# Shaping a minibinder against a Deferribacter phosphohydrolase

A leucine at the end of a helix, with an asparagine beside it, marks this site on the metal dependent phosphohydrolase from Deferribacter. Both helices of the starting 66-residue minibinder reach it. All structures and outcomes here are computed: statements about binding describe how good a predicted interface looks, and no experiment supports them.

Target sequence: MKFDSQMIIEKAKEIPPLPQIATRVLSIMRKDDYSLSEVVYLVSKDLALTAEILKMANSAIFSPKEEIKDLRHAIVILGEKNLKNLLIALSMKSYFYNDESKIELAKKIWEHSLCVAILMRILAKEVNVDTGDAFLLGILHDIGKVIFLLTTPFYDEIVNITKKSNTNSIEIESNLIGFNHAEIGGYVLSKWGLPELFYEKVYYHHVASMYKKDDLITLLVLSNCLVNRKNIGLNIFDEEAFNLANEKLKFSDELISEALSHFDEIYAVEKELFEGA

Starting binder: MEEVAASFDKLLGYLVMEYEQVLADPSLSDEERARRAENVAERYVKQVEIYIRIARKFEEEERRRR

Predicted starting complex, target first:
């Protein structure tokens, strides 16, 4: 038990730093009295990041009532929660692409994370889950895979075994490294200053006893399973996890089919959002 | 199966390197060294068990395809 915690702490010392813009965004948001306008002002100075945020905000994912012209306009159109979490998510996107030699796997992790975020937003409307929180959690849930990609010379071997043998990576990760990607992901998000709402769900999203804790983690587990079933990403479908999650959510086959149809439409139209540049 | 076996060979090699580093680390007390070495050895055995399970799955699939 303490060895797993100590191993995670020691591994976290090796990780590349969070992008400076993301660190500043999180620093402002930790203040009890921050305003979203402070964050918008900071982010608006980064022209490339602003362009990415506006592209995402105007996409079929968010389907705004009218074209969003700038980040201040986005506050009015998307609302504070959606914009706040979108700013956090995209300020951290470049962390996925920290190492050019790993770009092919990085693209797959980003694609999977965005797909989970999209599906979670669609399904959040069917339960009492905030769509902004669903989106951010979906983007962040596999950050531990990015950490493994950046800090180990063998993560591509784990991926090869997982896909070629149809074997879940969690056990391979734990037995090779001493902990899995959910554990390191949750720990690192906590140290970066993300709210417990997010880092707790990330930490536990592969712990079966936690799948039914609340609607948000249950939705993450179910959506992650559905995206893996579509063969998007680096892992495989976990039918047991899906069934346990849906015992709580009780989504009918029709509801899931409709959500996946809506997801497929967005996925087809928004292909460019899944690319790293 | 050859690609999977090659990947496992590389992964087990990294565990061997970790074991050697633990044994050679002068900053560890004898007790700490023993605990860390035991942990690496346990993870090595569990990783081999995963490989064996996968290999048996491939053998069964190959037999059925004949």
């Amino acid at each position: 038990m303490k060895f797993d915690s100590q191993m995670i702490i020691e591994k976290a010392k090796e990780i590349p730093p969070l992008p400076q813009i993301a660190t500043r965004v999180l620093s402002i948001m930790r203040k009890d009295d921050y305003s979203l306008s402070e964050v918008v002002y900071l982010v608006s100075k980064d022209l490339a990041l602003t362009a990415e945020i506006l592209k995402m905000a105007n996409s079929a994912i968010f389907s705004p009532k009218e074209e969003i012209k700038d980040l201040r306009h986005a506050i009015v159109i998307l609302g504070e929660k959606n914009l706040k979490n979108l700013l956090i998510a995209l300020s951290m996107k470049s962390y996925f692409y920290n190492d050019e030699s790993k770009i092919e796997l990085a693209k797959k992790i980003w694609e999977h994370s965005l797909c989970v975020a999209i599906l979670m937003r669609i399904l959040a409307k069917e339960v009492n889950v905030d769509t902004g929180d669903a989106f951010l959690l979906g983007i962040l849930h596999d950050i531990g895979k990015v950490i493994f990609l950046l800090t180990t010379p063998f993560y591509d071997e784990i991926v090869n075994i997982t896909k070629k043998s149809n074997t879940n990576s969690i056990e391979i990760e734990s037995n090779l490294i001493g902990f899995n990607h959910a554990e390191i992901g949750g720990y690192v998000l906590s140290k970066w200053g993300l709210p417990e709402l997010f880092y707790e769900k990330v930490y536990y999203h592969h712990v079966a006893s936690m799948y039914k804790k609340d609607d948000l983690i249950t939705l993450l587990v179910l959506s992650n399973c559905l995206v893996n079933r579509k063969n998007i990403g680096l892992n495989i479908f976990d039918e047991e996890a899906f069934n346990l999650a849906n015992e709580k959510l009780k989504f009918s086959d029709e509801l899931i089919s409709e959500a996946l149809s809506h997801f497929d439409e967005i996925y087809a139209v928004e292909k460019e959002l899944f690319e790293g540049a | 199966m050859e690609e999977v076996a090659a990947s496992f060979d590389k992964l087990l090699g990294y565990l061997v390197m970790e074991y050697e580093q633990v044994l050679a680390d002068p900053s560890l007390s004898d007790e700490e060294r023993a605990r860390r070495a035991e942990n690496v050895a346990e993870r090595y055995v569990k990783q081999v068990e995963i490989y064996i399970r996968i290999a048996r799955k491939f053998e069964e699939e190959e037999r059925r395809r004949r």

The binder's first helix lies along target Pro153, Phe154, Glu157, Ile161 and Lys164, and touches that leucine, Leu176. Its second helix runs past target Leu176, Asn175, Ile172, Glu171, Thr167 and Ser165. Each round makes one mutation in the current lead, the best binder so far.

## Round 1: Phe58Gly

What happens when binder Phe58, late in the second helix, loses its side chain? Predicted affinity stays about level, and the starting design remains the current lead. The ring rests against target Ser165, whereas glycine makes no lasting contact. Binder Lys57 also loses its hydrogen bond to the Ser165 backbone, so neither interaction seems essential.

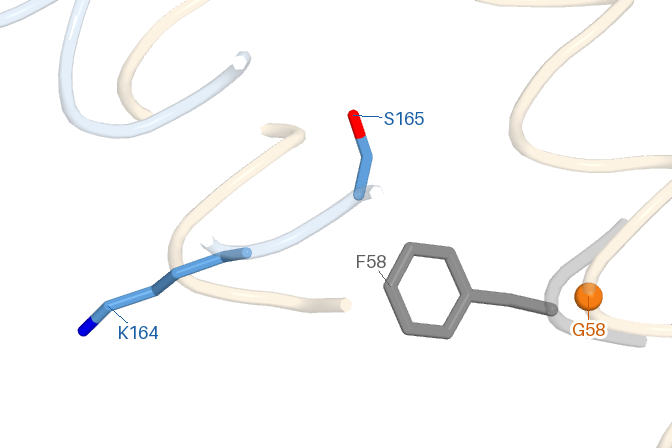
Phe58Gly, with the old residue in gray, the new one in orange, and target Lys164 and Ser165 in blue. Dashes in these pictures mark polar contacts in a single prediction; the description keeps to bonds found in a majority of the models.

## Round 2: Gln47Lys

How does lysine fare in place of Gln47 on the binder's second helix? By the model, this design is far less likely to bind, and it is dropped. Glutamine brushes target Ile172, Asn175 and Leu176, while lysine only grazes Leu176. Binder Leu11 loses target Ile161 and Leu176, and binder Tyr14 loses Pro153, although binder Val4 gains Ser165 and Ile50 gains Leu176. A positive charge beside this hydrophobic patch may unsettle the way the first helix sits.

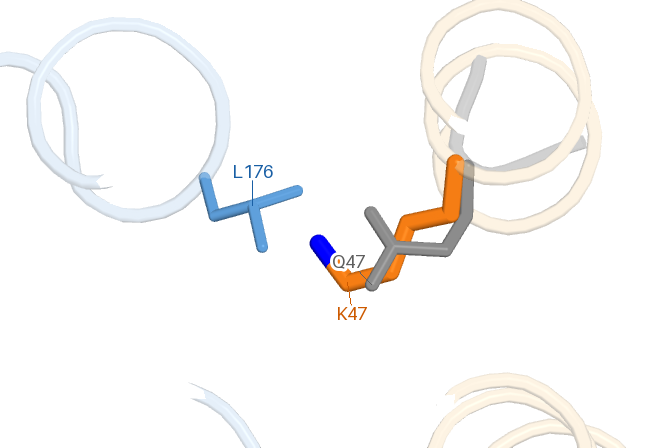
Gln47Lys near target Leu176, with the old binder superimposed on the new pose.

## Round 3: Lys57Asn

Does it matter if binder Lys57 becomes a shorter, neutral asparagine? Little change in affinity is expected, so the current lead stands. The hydrogen bond to the backbone of target Ser165 disappears, and binder Val4 picks up contact with that serine. As in the first round, the bond appears dispensable.

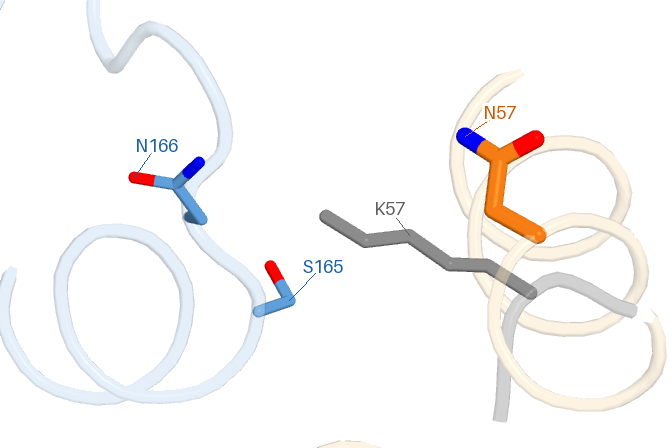
Lys57Asn beside target Ser165 and Asn166.

## Round 4: Leu15Val

What follows from shortening Leu15, on the binder's first helix, to valine? The mutation is expected to reduce affinity and is not kept. Leucine sits against target Leu176, which valine scarcely reaches. Hydrogen bonds appear from binder Glu3 to target Asn160 and from binder Arg43 and Gln47 to Asn175, while binder Ile50 loses Asn175. The new polar links apparently cannot make up for the lost packing.

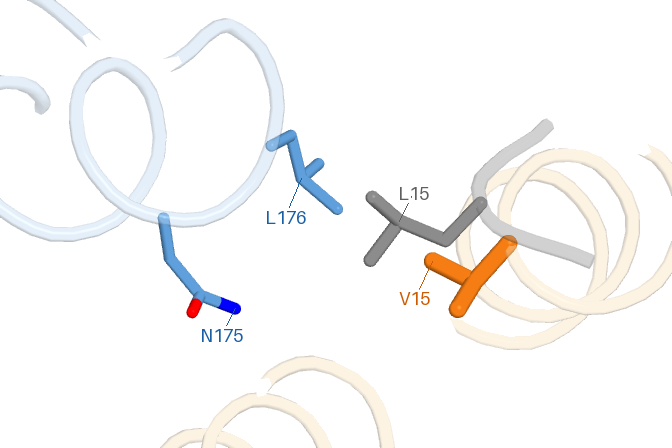
Leu15Val with target Asn175 and Leu176.

## Round 5: Ile54Leu

How does leucine compare with its isomer at Ile54 in the binder's second helix? The model makes this variant less likely to bind, so isoleucine stays. Both side chains touch target Ser165 and Thr167. Binder Lys57 loses its bond to Ser165, but earlier rounds tolerate that loss, so the contacts do not explain the result.

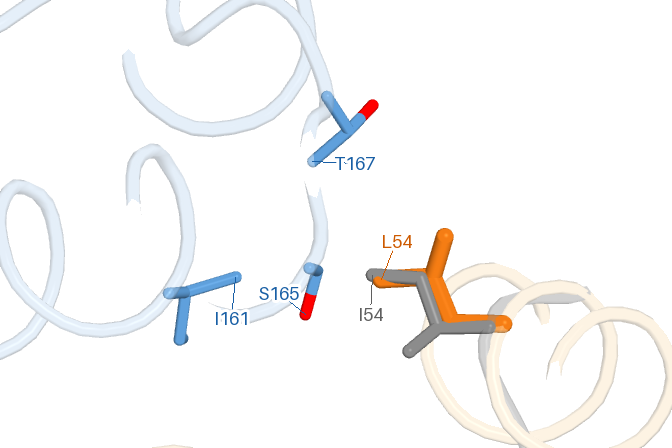
Ile54Leu among target Ile161, Ser165 and Thr167.

## Round 6: Phe58Ile

What does isoleucine do in place of the ring at binder Phe58? It is expected to enhance affinity, and this design becomes the current lead. Isoleucine keeps the contact with target Ser165. The backbones of binder Glu3 and Arg43 gain hydrogen bonds to target Asn160 and Asn175 respectively, and binder Gln47 also bonds to Asn175. Meanwhile, binder Ile50 parts from target Ile172, and binder Ile54 from Ser165.

A compact branched side chain may let the helices settle in a way that neither a ring nor glycine does. The same hydrogen bonds arise with Leu15Val, however, so they do not guarantee a gain.

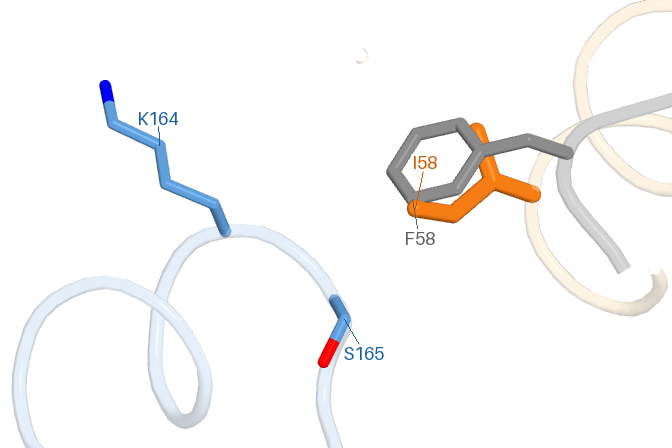
Phe58Ile next to target Lys164 and Ser165.

## Round 7: Val4Ala

What comes of trimming Val4, near the binder's N terminus, to alanine? A large reduction in affinity is expected, and valine is retained. Valine leans on target Lys164, while alanine only skims it and Ile161. Binder Glu3 and Ser7 lose their hydrogen bonds to target Asn160, and Lys57 its bond to Ser165. New packing, of binder Glu3 on Lys164 and Gln47 on Leu176, does not compensate. Valine probably steadies this end of the helix against the lysine's hydrocarbon stem.

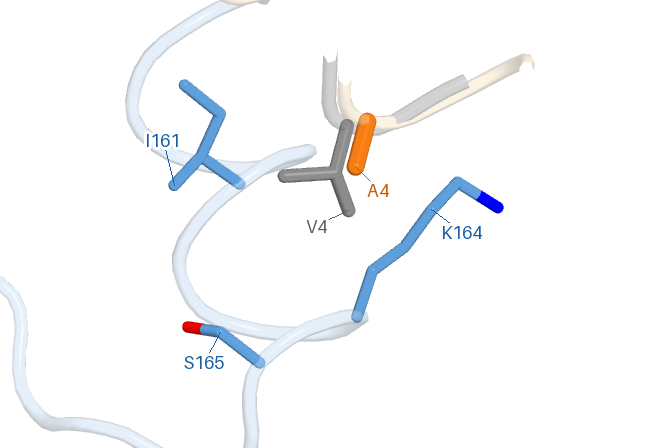
Val4Ala with target Ile161, Lys164 and Ser165.

## Round 8: Ile54Phe

How does an aromatic ring serve at binder position 54? The design is less likely to bind, by the model, and the current lead is unchanged. Isoleucine now touches only target Thr167, whereas phenylalanine also reaches Ile161, Ser165 and Ile172. Binder Gln47 gains target Leu176, and Lys57 loses its bond to Ser165. Broader contact need not mean better fit: since leucine also falls short, isoleucine's branching close to the backbone may suit this spot.

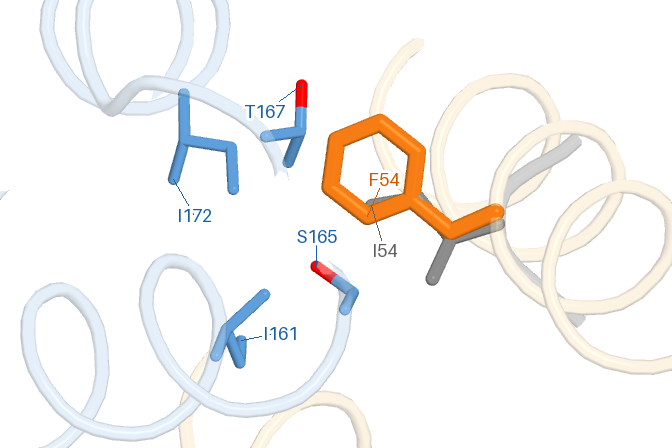
Ile54Phe among target Ile161, Ser165, Thr167 and Ile172.

## Round 9: Ile50Leu

What is the effect of leucine at Ile50, midway along the binder's second helix? By the model the design is more likely to bind, and it takes over as the current lead, carrying Phe58Ile with it. The side chain keeps target Glu171 and trades Asn175 for Ile172. Hydrogen bonds form from the backbone of binder Lys46 to Asn175 and from binder Gln47 to the Ile172 backbone, and binder Arg36 makes a salt bridge with target Glu10.

The backbone bonds from binder Glu3 and Arg43 go, as does the contact of binder Leu11 with target Ile158. Leucine plausibly fits better against hydrophobic Ile172, leaving Asn175 to polar partners.

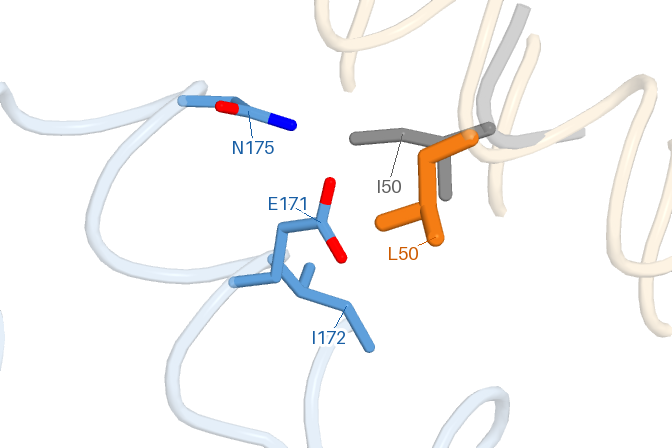
Ile50Leu facing target Glu171, Ile172 and Asn175.

## Round 10: Gly13Ala

Does alanine at Gly13, in the binder's first helix, make a difference? The modelled chance of binding is much the same, and the mutation is left behind. Alanine generally favors helices more than glycine does, but neither residue holds a contact with the target here.

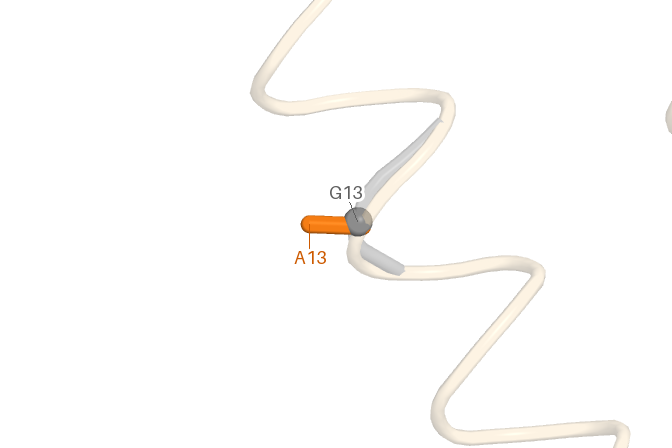
Gly13Ala, with no target residue near enough to draw.

## Round 11: Glu20Gln

What if binder Glu20 gives up its charge and becomes glutamine? Expected affinity hardly moves, so the current lead stays. This first-helix position does not engage the target in either form, and there is no salt bridge across the interface for it to lose.

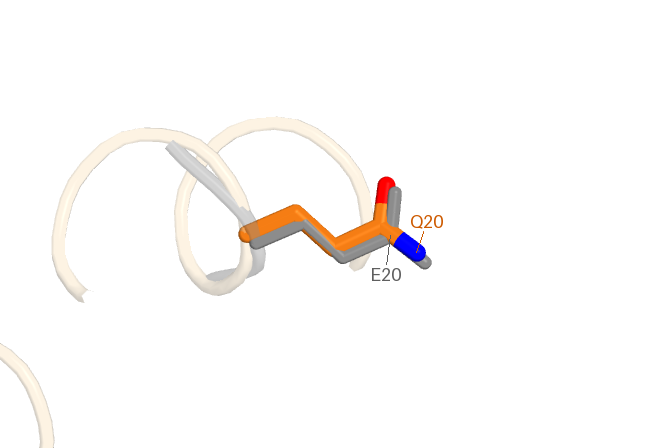
Glu20Gln, with no target residue close enough to appear.

## Round 12: Phe8Val

How does the binder respond to valine at Phe8 in its first helix? The swap is expected to reduce affinity and is set aside. Phenylalanine lies against target Ile161, but valine finds no stable partner. Binder Lys46 also lets go of target Asn175, and Gln47 loses its bond to the Ile172 backbone. Binder Arg43, Gln47 and Ile54 gain packing on target Gly178, Leu176 and Ser165 respectively, yet the ring's reach seems to matter more.

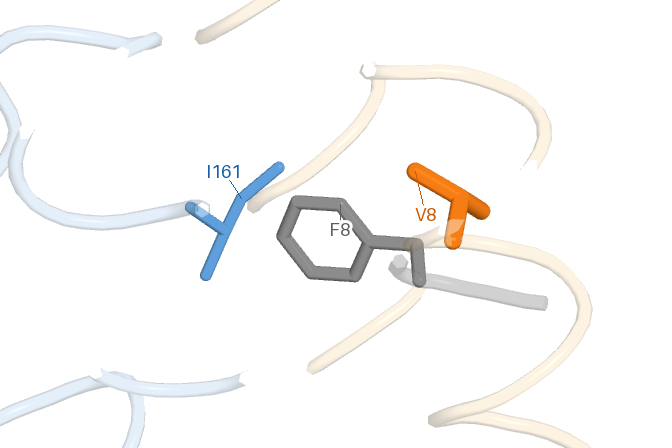
Phe8Val opposite target Ile161.

## Round 13: Tyr51Phe

What happens when binder Tyr51 loses its hydroxyl? The model finds the design about as likely to bind, and tyrosine remains. Neither ring at this second-helix position keeps in touch with the target, so the hydroxyl appears to add little to the interface.

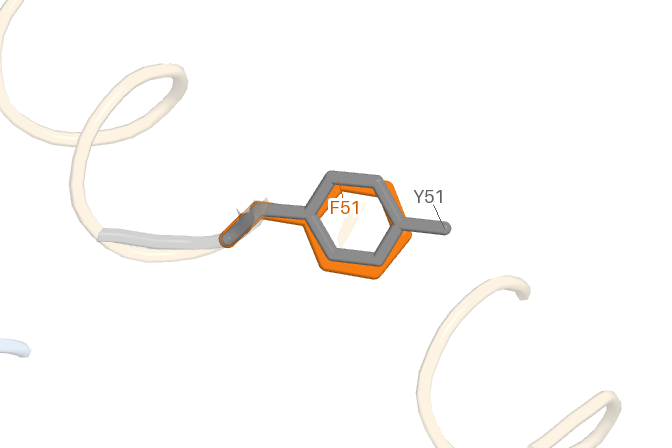
Tyr51Phe, with no target residue within drawing range.

## Round 14: Tyr44Phe

And what of the same mutation at binder Tyr44, two turns earlier? Predicted affinity is essentially unchanged, and the current lead holds. Neither tyrosine nor phenylalanine makes a persistent target contact here, which probably explains the indifference.

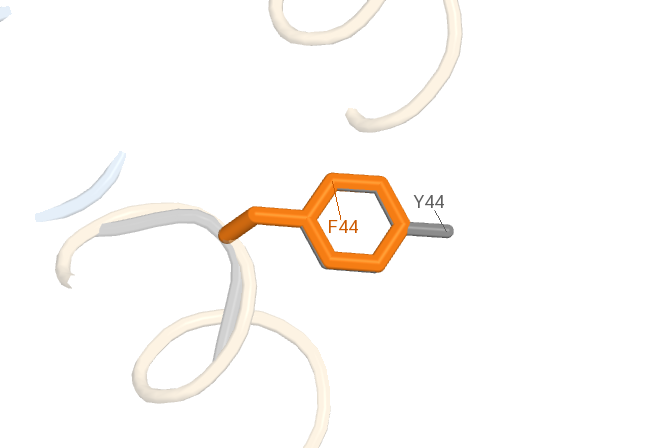
Tyr44Phe, with no target residue near enough to show.

## Round 15: Ile52Met

What does a flexible methionine bring at Ile52 in the binder's second helix? Binding is about equally likely, by the model, so the mutation is not carried forward. Neither residue settles against the target. Binder Lys46 loses its packing against target Asn175, at no evident cost.

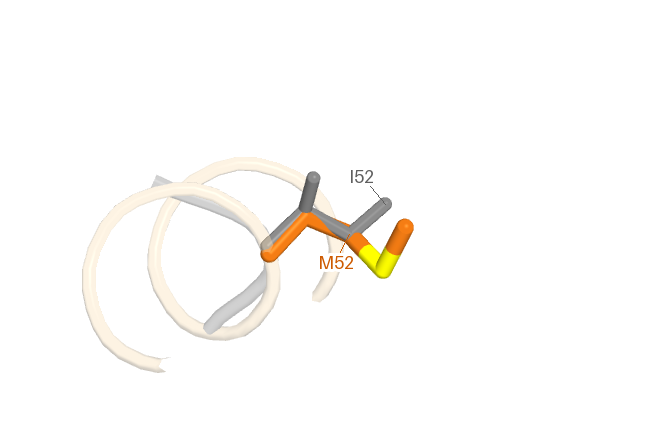
Ile52Met, with no target residue close enough to include.

## The final design

The best design overall comes from round 9 and combines Phe58Ile with Ile50Leu. By the model it is far more likely to bind than the starting design, and its interface is predicted with confidence.

Final binder: MEEVAASFDKLLGYLVMEYEQVLADPSLSDEERARRAENVAERYVKQVELYIRIARKIEEEERRRR

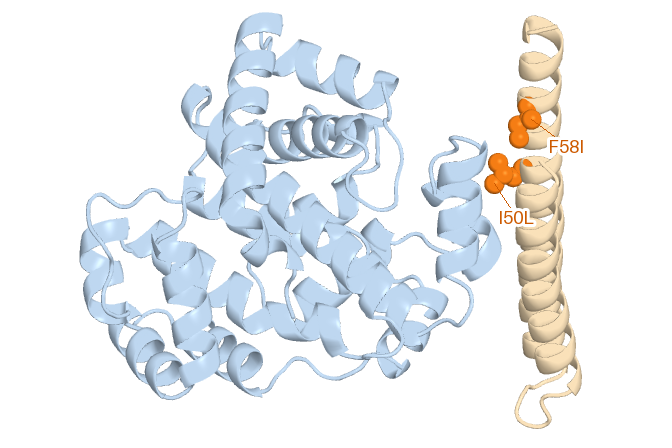
The final complex, with the target in pale blue, the binder in pale orange, and the side chains changed by Ile50Leu and Phe58Ile as orange spheres.

## What this target wants from a binder

On the binder's first helix, the predictions favor hydrophobic side chains with enough reach: Val4 against target Lys164, Phe8 against Ile161 and Leu15 against Leu176. Binder Leu11 and Tyr14 extend this face over target Phe154. Polar pairs border it, with binder Glu3 meeting target Lys164, Ser7 meeting Glu157 and Asn160, and Lys10 meeting Glu157, though no round tests these directly.

On the second helix, they favor neutral Gln47 bonding to target Ile172 and Asn175, Leu50 against Glu171 and Ile172, and Ile54 against Thr167. Isoleucine is also preferred at binder position 58, although it holds no steady contact in the final complex. Binder Arg36 and Arg53 add salt bridges to target Glu10 and Glu171, and Arg43 bonds to the Leu176 backbone.

The predictions argue against smaller side chains at binder positions 4, 8 and 15, lysine at 47, and leucine or phenylalanine at 54, with Val4Ala and Gln47Lys costing most. The mutations tried at 13, 20, 44, 51, 52 and 57 leave predicted affinity about where it is.